The target is a helix-turn-helix transcriptional regulator from Bacilli.

Target sequence: MSNSLGERVRQKRLSLNLTVQELAQKADVSASYIYAIESGQRGSRIEKLSKIAKALETSLPDIWPYDA

Starting minibinder sequence: NIKHKILIAKDEIDTLKWFLSVIRKYQAGEEVTAGDDGDDGKLSESFINKLIANESMIKMELKILKKILKILKKIDKLLQ

Predicted complex (target, then binder):
């Protein structure tokens, strides 16, 4: 079972019944950024990942397993 | 829960549409980014090449999911 950043973001987003557009607005990032992250593109700046975690009502370590 | 299944289907459809838009932009010579800023948002060449290699499968999956979504919406209407 894969627990990648993208999979964790997608699962948490769907558990909150949020569309990609809604998460993007809530986190103040582009929808394309969310799509890229969820699709397995490498994460970019920790600032944007922190904003996504905040919007998902969770912590950055919860979605980004640093040593996995 | 039928409403959750509809959400998942719509979510997958939107993701596939985004994949196709990435392919179109790349083939048109446009810079394809994951975000607004460009530097950190650039999609990797390997990722884009995987999308291009699977374009016909992406289009087929999109057609199937749209049919599934129509069925799910009919079931939801009947349960109202």
């Amino acid at each position: 079972m894969s627990n990648s950043l993208g999979e964790r973001v997608r699962q948490k987003r769907l558990s909150l019944n949020l569309t990609v557009q809604e998460l993007a607005q809530k986190a103040d990032v582009s929808a394309s950024y969310i799509y890229a992250i969820e699709s397995g593109q490498r994460g970019s700046r920790i600032e944007k990942l922190s904003k996504i975690a905040k919007a998902l009502e969770t912590s950055l370590p919860d979605i980004w397993p640093y040593d996995a | 829960n039928i409403k959750h299944k509809i959400l998942i289907a719509k979510d997958e459809i939107d993701t596939l549409k985004w994949f196709l838009s990435v392919i179109r932009k790349y083939q048109a010579g446009e810079e394809v980014t994951a975000g607004d800023d460009g530097d950190d948002g650039k999609l990797s060449e390997s990722f884009i090449n995987k999308l291009i290699a699977n374009e016909s499968m992406i289009k087929m999956e999109l057609k199937i999911l749209k049919k599934i979504l129509k069925i799910l919406k009919k079931i939801d209407k009947l349960l109202q």

Every structure and binding outcome described here is computed, not measured.

Against the target, Glu12→Gly makes for an essentially unchanged binder in the prediction. Glu12, on the binder's first helix, only grazes target Arg10, and glycine makes no lasting contact. Despite their opposite charges, this glutamate and arginine seem to contribute little as a pair. The starting design remains the running best.

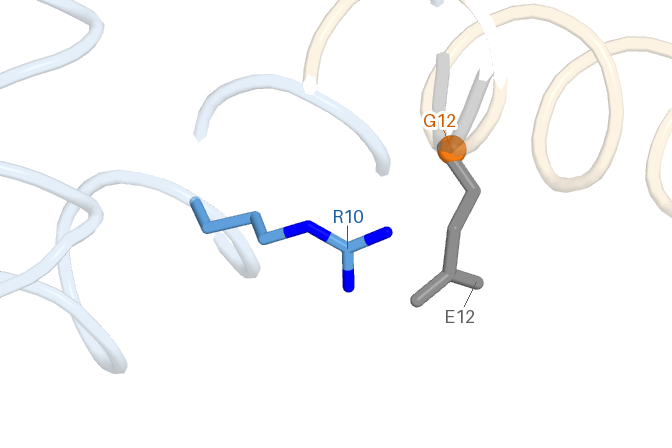
Glu12→Gly beside target Arg10, with the old side chain in gray, the new in orange and the target in blue. Here and below, any dashes link polar atoms that lie close in one sampled model; the text counts only contacts that most of the models share.

Once Asp40→Trp is introduced, the predicted interaction weakens sharply. Asp40, in the loop between the binder's helices, forms a salt bridge with target Arg45. With tryptophan there, the binder cannot be placed reliably, so its new contacts are unknown. A bulky, uncharged ring may be hard to accommodate beside this basic part of the target. The mutation is dropped.

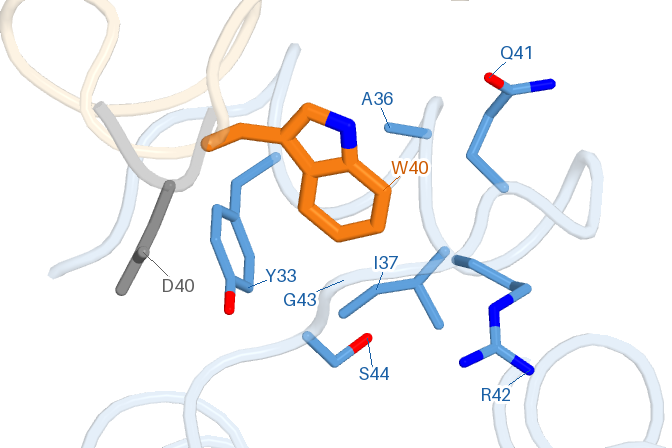
Asp40→Trp with target Tyr33, Ala36, Ile37 and Gln41 through Ser44.

If the binder takes on Asp11→Glu, its engagement with the target is expected to be severely impaired. From the first helix, Asp11 forms salt bridges with target Arg10 and Arg13 and rests against Leu14, although the target's like-charged Glu38 is close. The mutant has no dependable binding geometry and is discarded. Glutamate keeps the charge but adds a methylene group, which suggests that the reach of the carboxylate matters here.

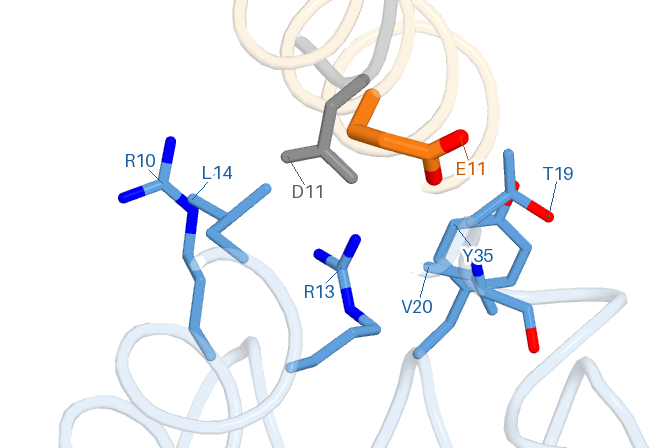
Asp11→Glu among target Arg10, Arg13, Leu14, Thr19, Val20 and Tyr35.

Against the target, Asp11→Phe/Asp37→Gln/Lys42→Thr makes for a far worse predicted binder, whose placement is uncertain. The binder gives up the charges that pair Asp11 with target Arg10 and Arg13, and loop residue Asp37 with target Lys48. Its Lys42 merely brushes target Gln41. Lost salt bridges are a plausible cause, though the mutations cannot be judged separately. None is kept.

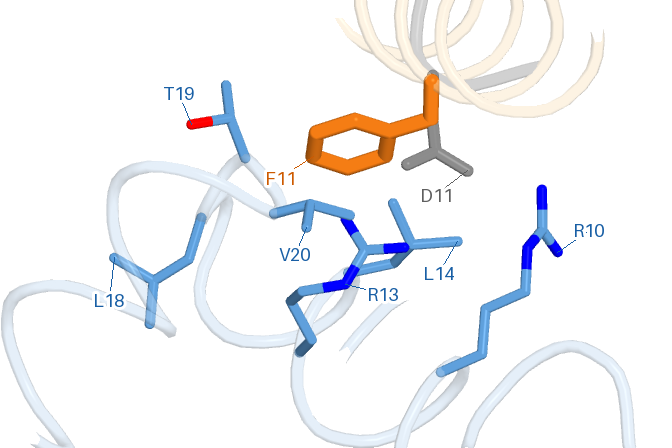
Asp11→Phe, laid onto the earlier design's pose, near target Arg10, Arg13, Leu14 and Leu18 through Val20.

Once Asp11→Pro/Trp18→Phe/Asp37→Glu is introduced, the modelled interaction weakens greatly, and no trustworthy complex emerges. Proline removes the charge facing the target's arginines and may distort the first helix. On that helix, Trp18 hydrogen-bonds to target Ser32 and lies against Tyr35 and Ala36, whereas a phenylalanine ring has no donor for such a bond. Glutamate lengthens the side chain that pairs with target Lys48. Any of these could contribute, and the starting design stands.

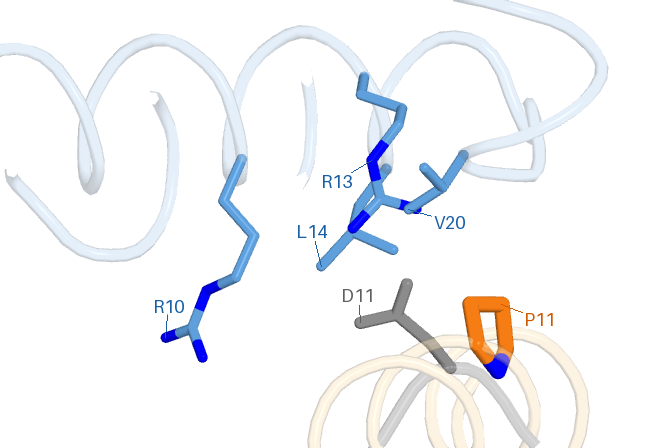
Asp11→Pro facing target Arg10, Arg13, Leu14 and Val20.

If the binder takes on Ala34→Met/Glu61→Lys, its engagement is predicted to be enhanced. In the binder's loop, Ala34 touches target Tyr33, shares a backbone hydrogen bond with it, and makes another to target Ser30. Methionine retains the Tyr33 contacts, bonds to Ser32 in place of Ser30, and extends across target Ala36, Ile37, Gln41, Arg42 and Gly43. Elsewhere, binder Phe19 slips away from target Ser39.

Position 61, on the binder's second helix, has no stable contact before or after. The long, flexible, nonpolar methionine is therefore the likelier source of the gain, although it is not tested alone. Both mutations enter the running best.

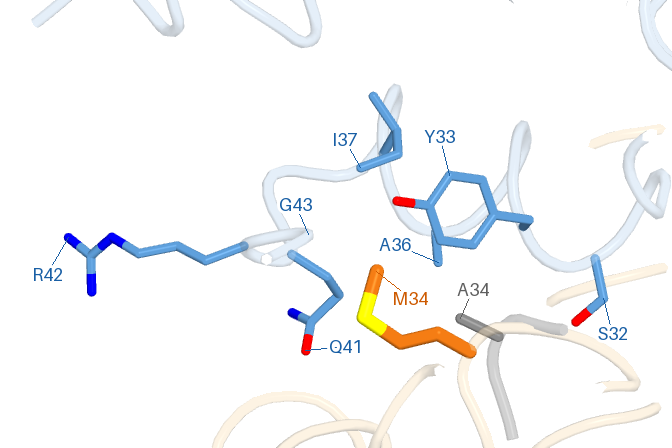
Ala34→Met with target Ser32, Tyr33, Ala36, Ile37 and Gln41 through Gly43.

Against the target, Asp14→Tyr/Phe47→His makes for a much poorer binder in the prediction. Asp14, on the first helix, only skims target Tyr35, while Phe47, on the second, sits against target Ser39 and Gln41. The mutant's position is too uncertain to assign contacts. Tyrosine may crowd the interface, or the smaller, more polar histidine may be a poor substitute for the phenyl ring. The pair is set aside.

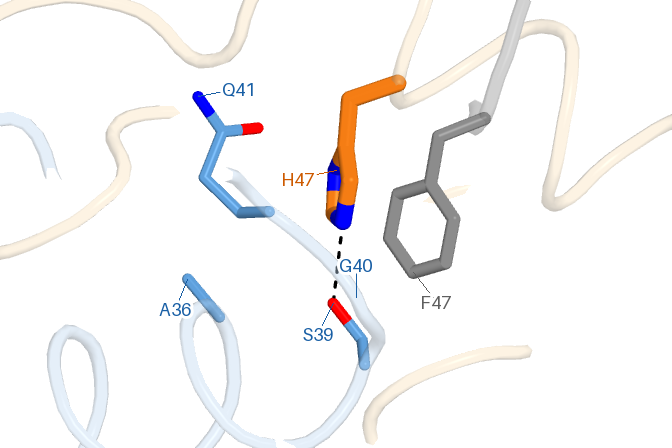
Phe47→His near target Ala36, Ser39, Gly40 and Gln41.

Once Leu7→Phe is introduced, the computed interaction strengthens. Leu7, early in the first helix, meets target Leu14 and Asn17. Phenylalanine holds these contacts and also reaches Leu18 and Thr19 in the target's adjoining loop. Because the mutation comes alone, the gain belongs to it, probably because the broad ring covers more of the surface where the target's helix ends. This design becomes the running best.

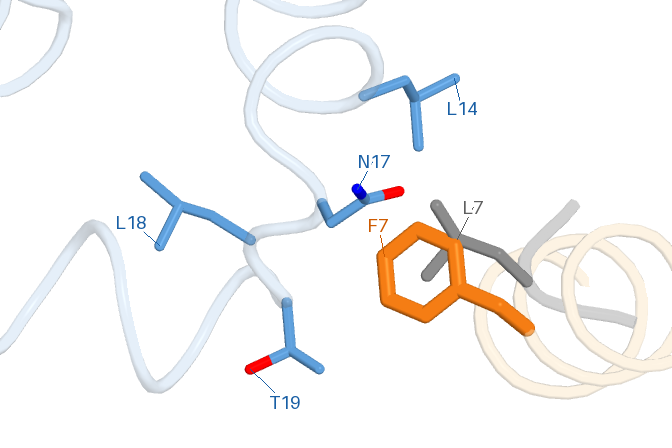
Leu7→Phe against target Leu14, Asn17, Leu18 and Thr19.

If the binder takes on Met34→Phe/Asp40→Gly, its engagement is expected to be impaired. Phenylalanine keeps methionine's contacts with target Tyr33, Ala36 and Gln41, but loses Ile37 and the backbone hydrogen bond to Ser32. Glycine forfeits Asp40's salt bridges with target Arg45 and Lys48 and its contact with Tyr33. Binder Asp39 picks up Lys48, while binder Asp36 leaves target Ser30. The rigid ring, the missing charge or a looser loop could be responsible. Neither mutation is retained.

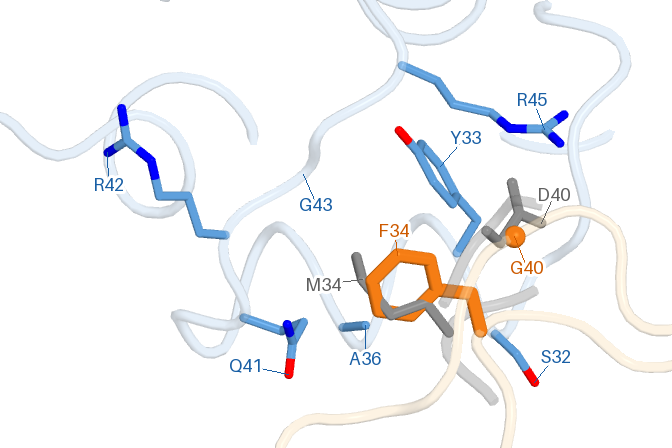
Met34→Phe/Asp40→Gly with target Ser32, Tyr33, Ala36, Gln41 through Gly43, and Arg45.

Against the target, Phe19→Asn/Gly41→Asp/Leu62→Lys makes for a better predicted binder. On the first helix, Phe19 hardly reaches target Ser39, whereas asparagine hydrogen-bonds to it. In the loop, Gly41 has no regular partner, but aspartate forms salt bridges with target Arg45 and Lys48. Position 62, on the second helix, stays out of the interface.

Other contacts shift too. Binder Trp18 gains a hydrogen bond and packing with target Ser32, and binder Phe47 reaches target Gly40. Binder Asp40 releases target Tyr33 and Lys48, and binder Asp36 releases target Ser30. Better polar matching at positions 19 and 41 probably explains the gain, though their shares are unknown. All three mutations join the running best.

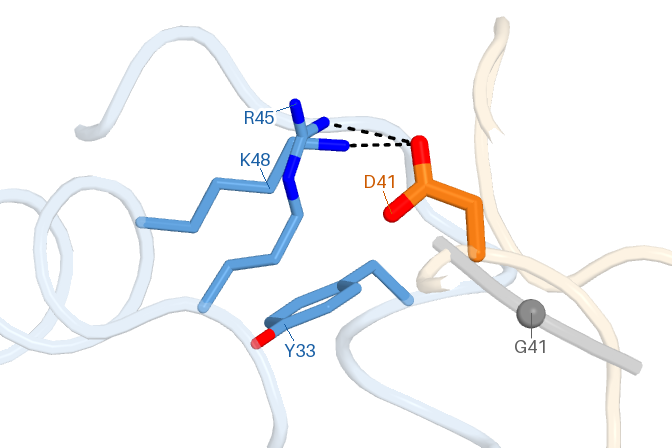
Gly41→Asp beside target Tyr33, Arg45 and Lys48.

Once Glu55→Gln is introduced, the predicted interaction persists almost unaltered. Neither side chain at this second-helix position keeps contact with the target, so the charge is apparently dispensable for recognition. The running best keeps its glutamate.

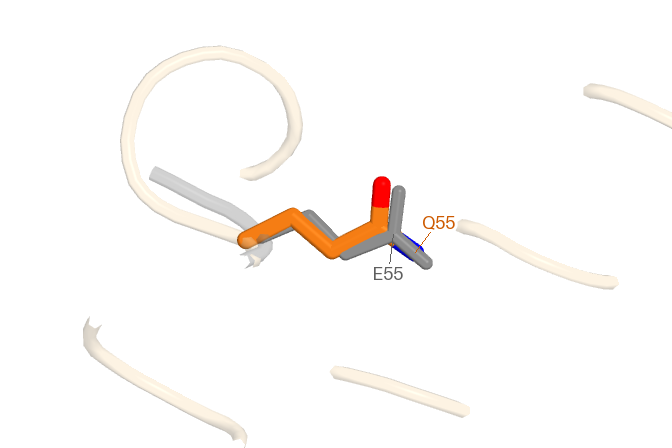
Glu55→Gln, with no target residue near enough to draw.

If the binder takes on Arg24→Lys/Glu55→Gln/Lys73→Glu, its engagement is expected to be preserved. Position 24 on the first helix and positions 55 and 73 on the second have no persistent target partners in either form. Binder Trp18 loses its packing against target Ser32, at no evident cost. The mutations are not carried forward.

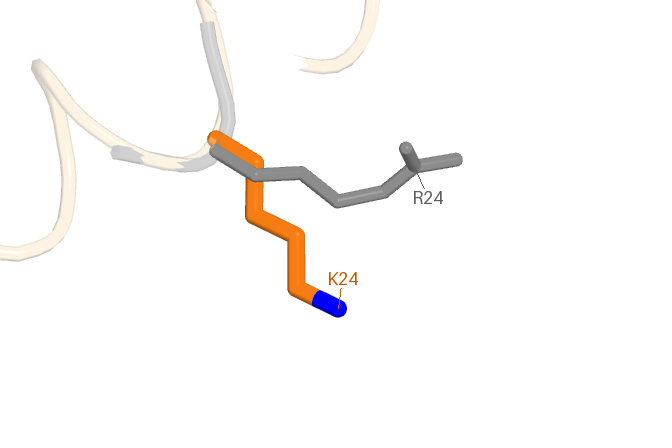
Arg24→Lys, with no target residue within drawing range.

Against the target, Lys25→Arg/Asn49→Gln/Lys73→Glu makes for a binder of about the same predicted strength. The conservative exchanges, one on each helix, and the charge reversal at position 73 neither make nor break a stable target contact. The running best is unchanged.

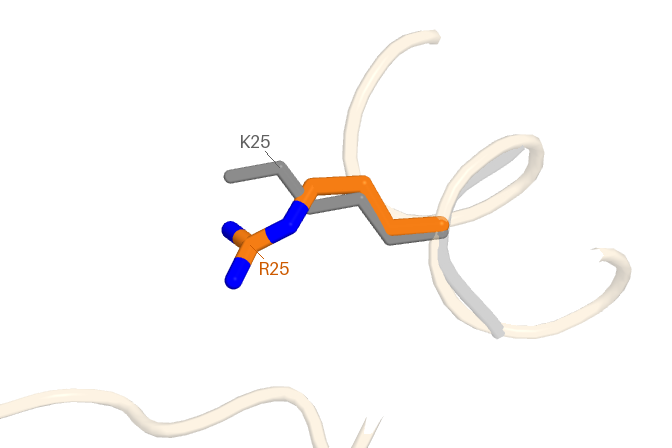
Lys25→Arg, too far from the target for any of its residues to appear.

Once Arg24→Lys/Lys50→Glu is introduced, the modelled interaction stays much the same. Both helical positions remain outside the interface, which probably explains why even reversing the charge at position 50 matters so little. Neither mutation is adopted.

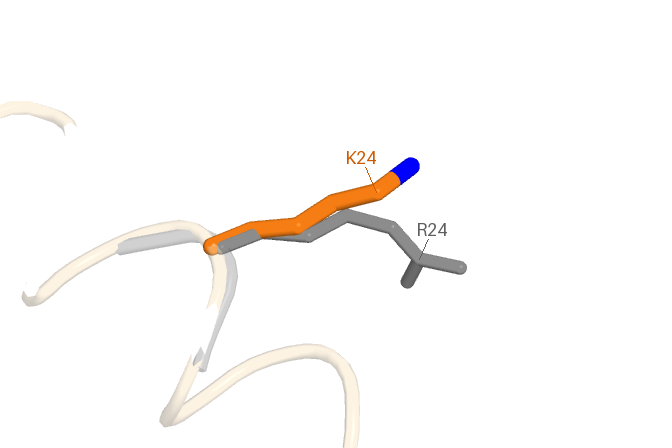
Arg24→Lys, with no target residue close enough to show.

If the binder takes on Phe7→Leu/Asp41→Gly/Phe47→Tyr, its engagement is predicted to be greatly impaired. Leucine touches only target Asn17, glycine abandons the salt bridges with target Arg45 and Lys48, and tyrosine keeps target Ser39 but loses Gly40 and Gln41. The hydrogen bonds from binder Trp18 and Asn19 also vanish. Binder Asp36, Asp37 and Asp40 find target Ser30, Lys48 and Tyr33, respectively, without making up the deficit. With two earlier mutations undone at once, the effect of tyrosine's hydroxyl cannot be isolated. The running best stands.

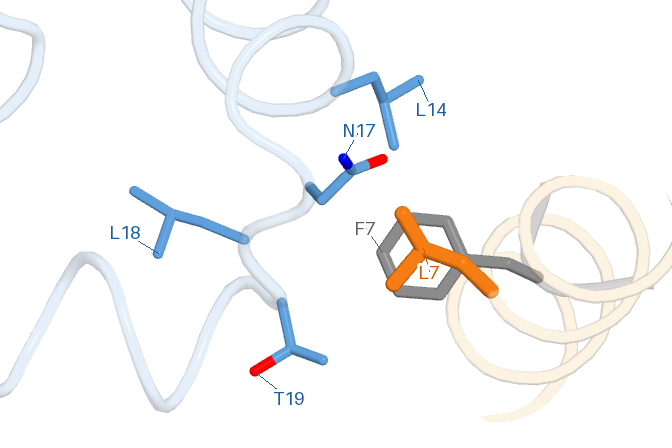
Phe7→Leu with target Leu14, Asn17, Leu18 and Thr19.

Against the target, Phe7→Pro makes for a worse predicted binder. The ring's spread over target Leu14, Asn17, Leu18 and Thr19 shrinks to a glancing touch on Thr19. Binder Asp11 loses its salt bridge with target Arg10 and instead meets Thr19 and the backbone of Val20. Binder His4 reaches target Asn17, while Trp18 loses its hydrogen bond to target Ser32. These shifts suggest that the ring helps seat the whole first helix. Proline is not kept.

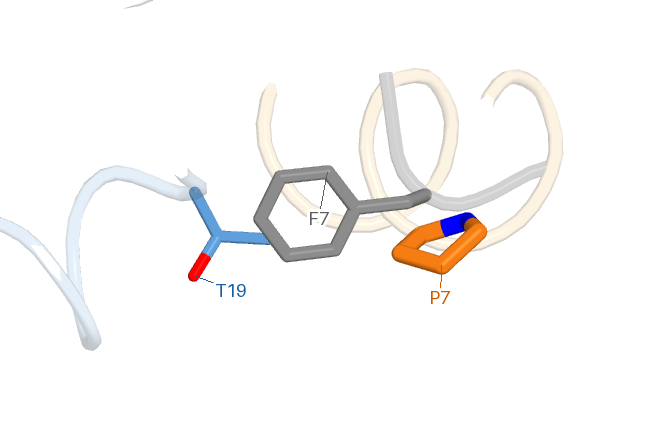
Phe7→Pro near target Thr19, with the old binder laid onto the new pose.

The best design overall carries Leu7→Phe/Phe19→Asn/Ala34→Met/Gly41→Asp/Glu61→Lys/Leu62→Lys. Its interface is modelled with confidence, and it is predicted to bind far better than the starting design.

Final sequence: NIKHKIFIAKDEIDTLKWNLSVIRKYQAGEEVTMGDDGDDDKLSESFINKLIANESMIKMKKKILKKILKILKKIDKLLQ

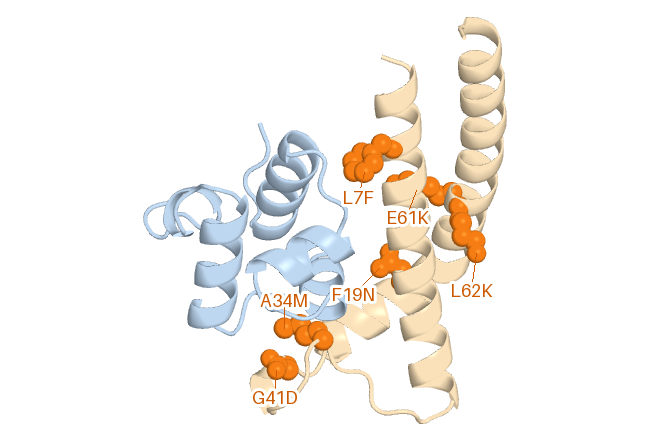
The final complex, with the target in pale blue, the binder in pale orange and side chains that differ from the start as orange spheres.

On the binder's first helix, the predictions favor phenylalanine at position 7, covering target Leu14 and the adjoining loop, and a short carboxylate at 11, paired with target Arg10 and Arg13. Evidence from combined mutations also supports hydrogen-bonding side chains further along: tryptophan at 18 for target Ser32, and asparagine at 19 for target Ser39.

Beyond that helix, again mostly from combined mutations, they favor a flexible nonpolar side chain at 34 against target Tyr33 and Ala36, an acidic loop including Asp40 and Asp41 near target Arg45 and Lys48, and phenylalanine at 47 over target Ser39 through Gln41. Mutating helical positions away from the interface offers little on its own. The predictions disfavor replacing Asp11, even with glutamate, shrinking the side chain at 7, placing tryptophan at 40, and combinations that strip negative charge from the loop or replace Phe47.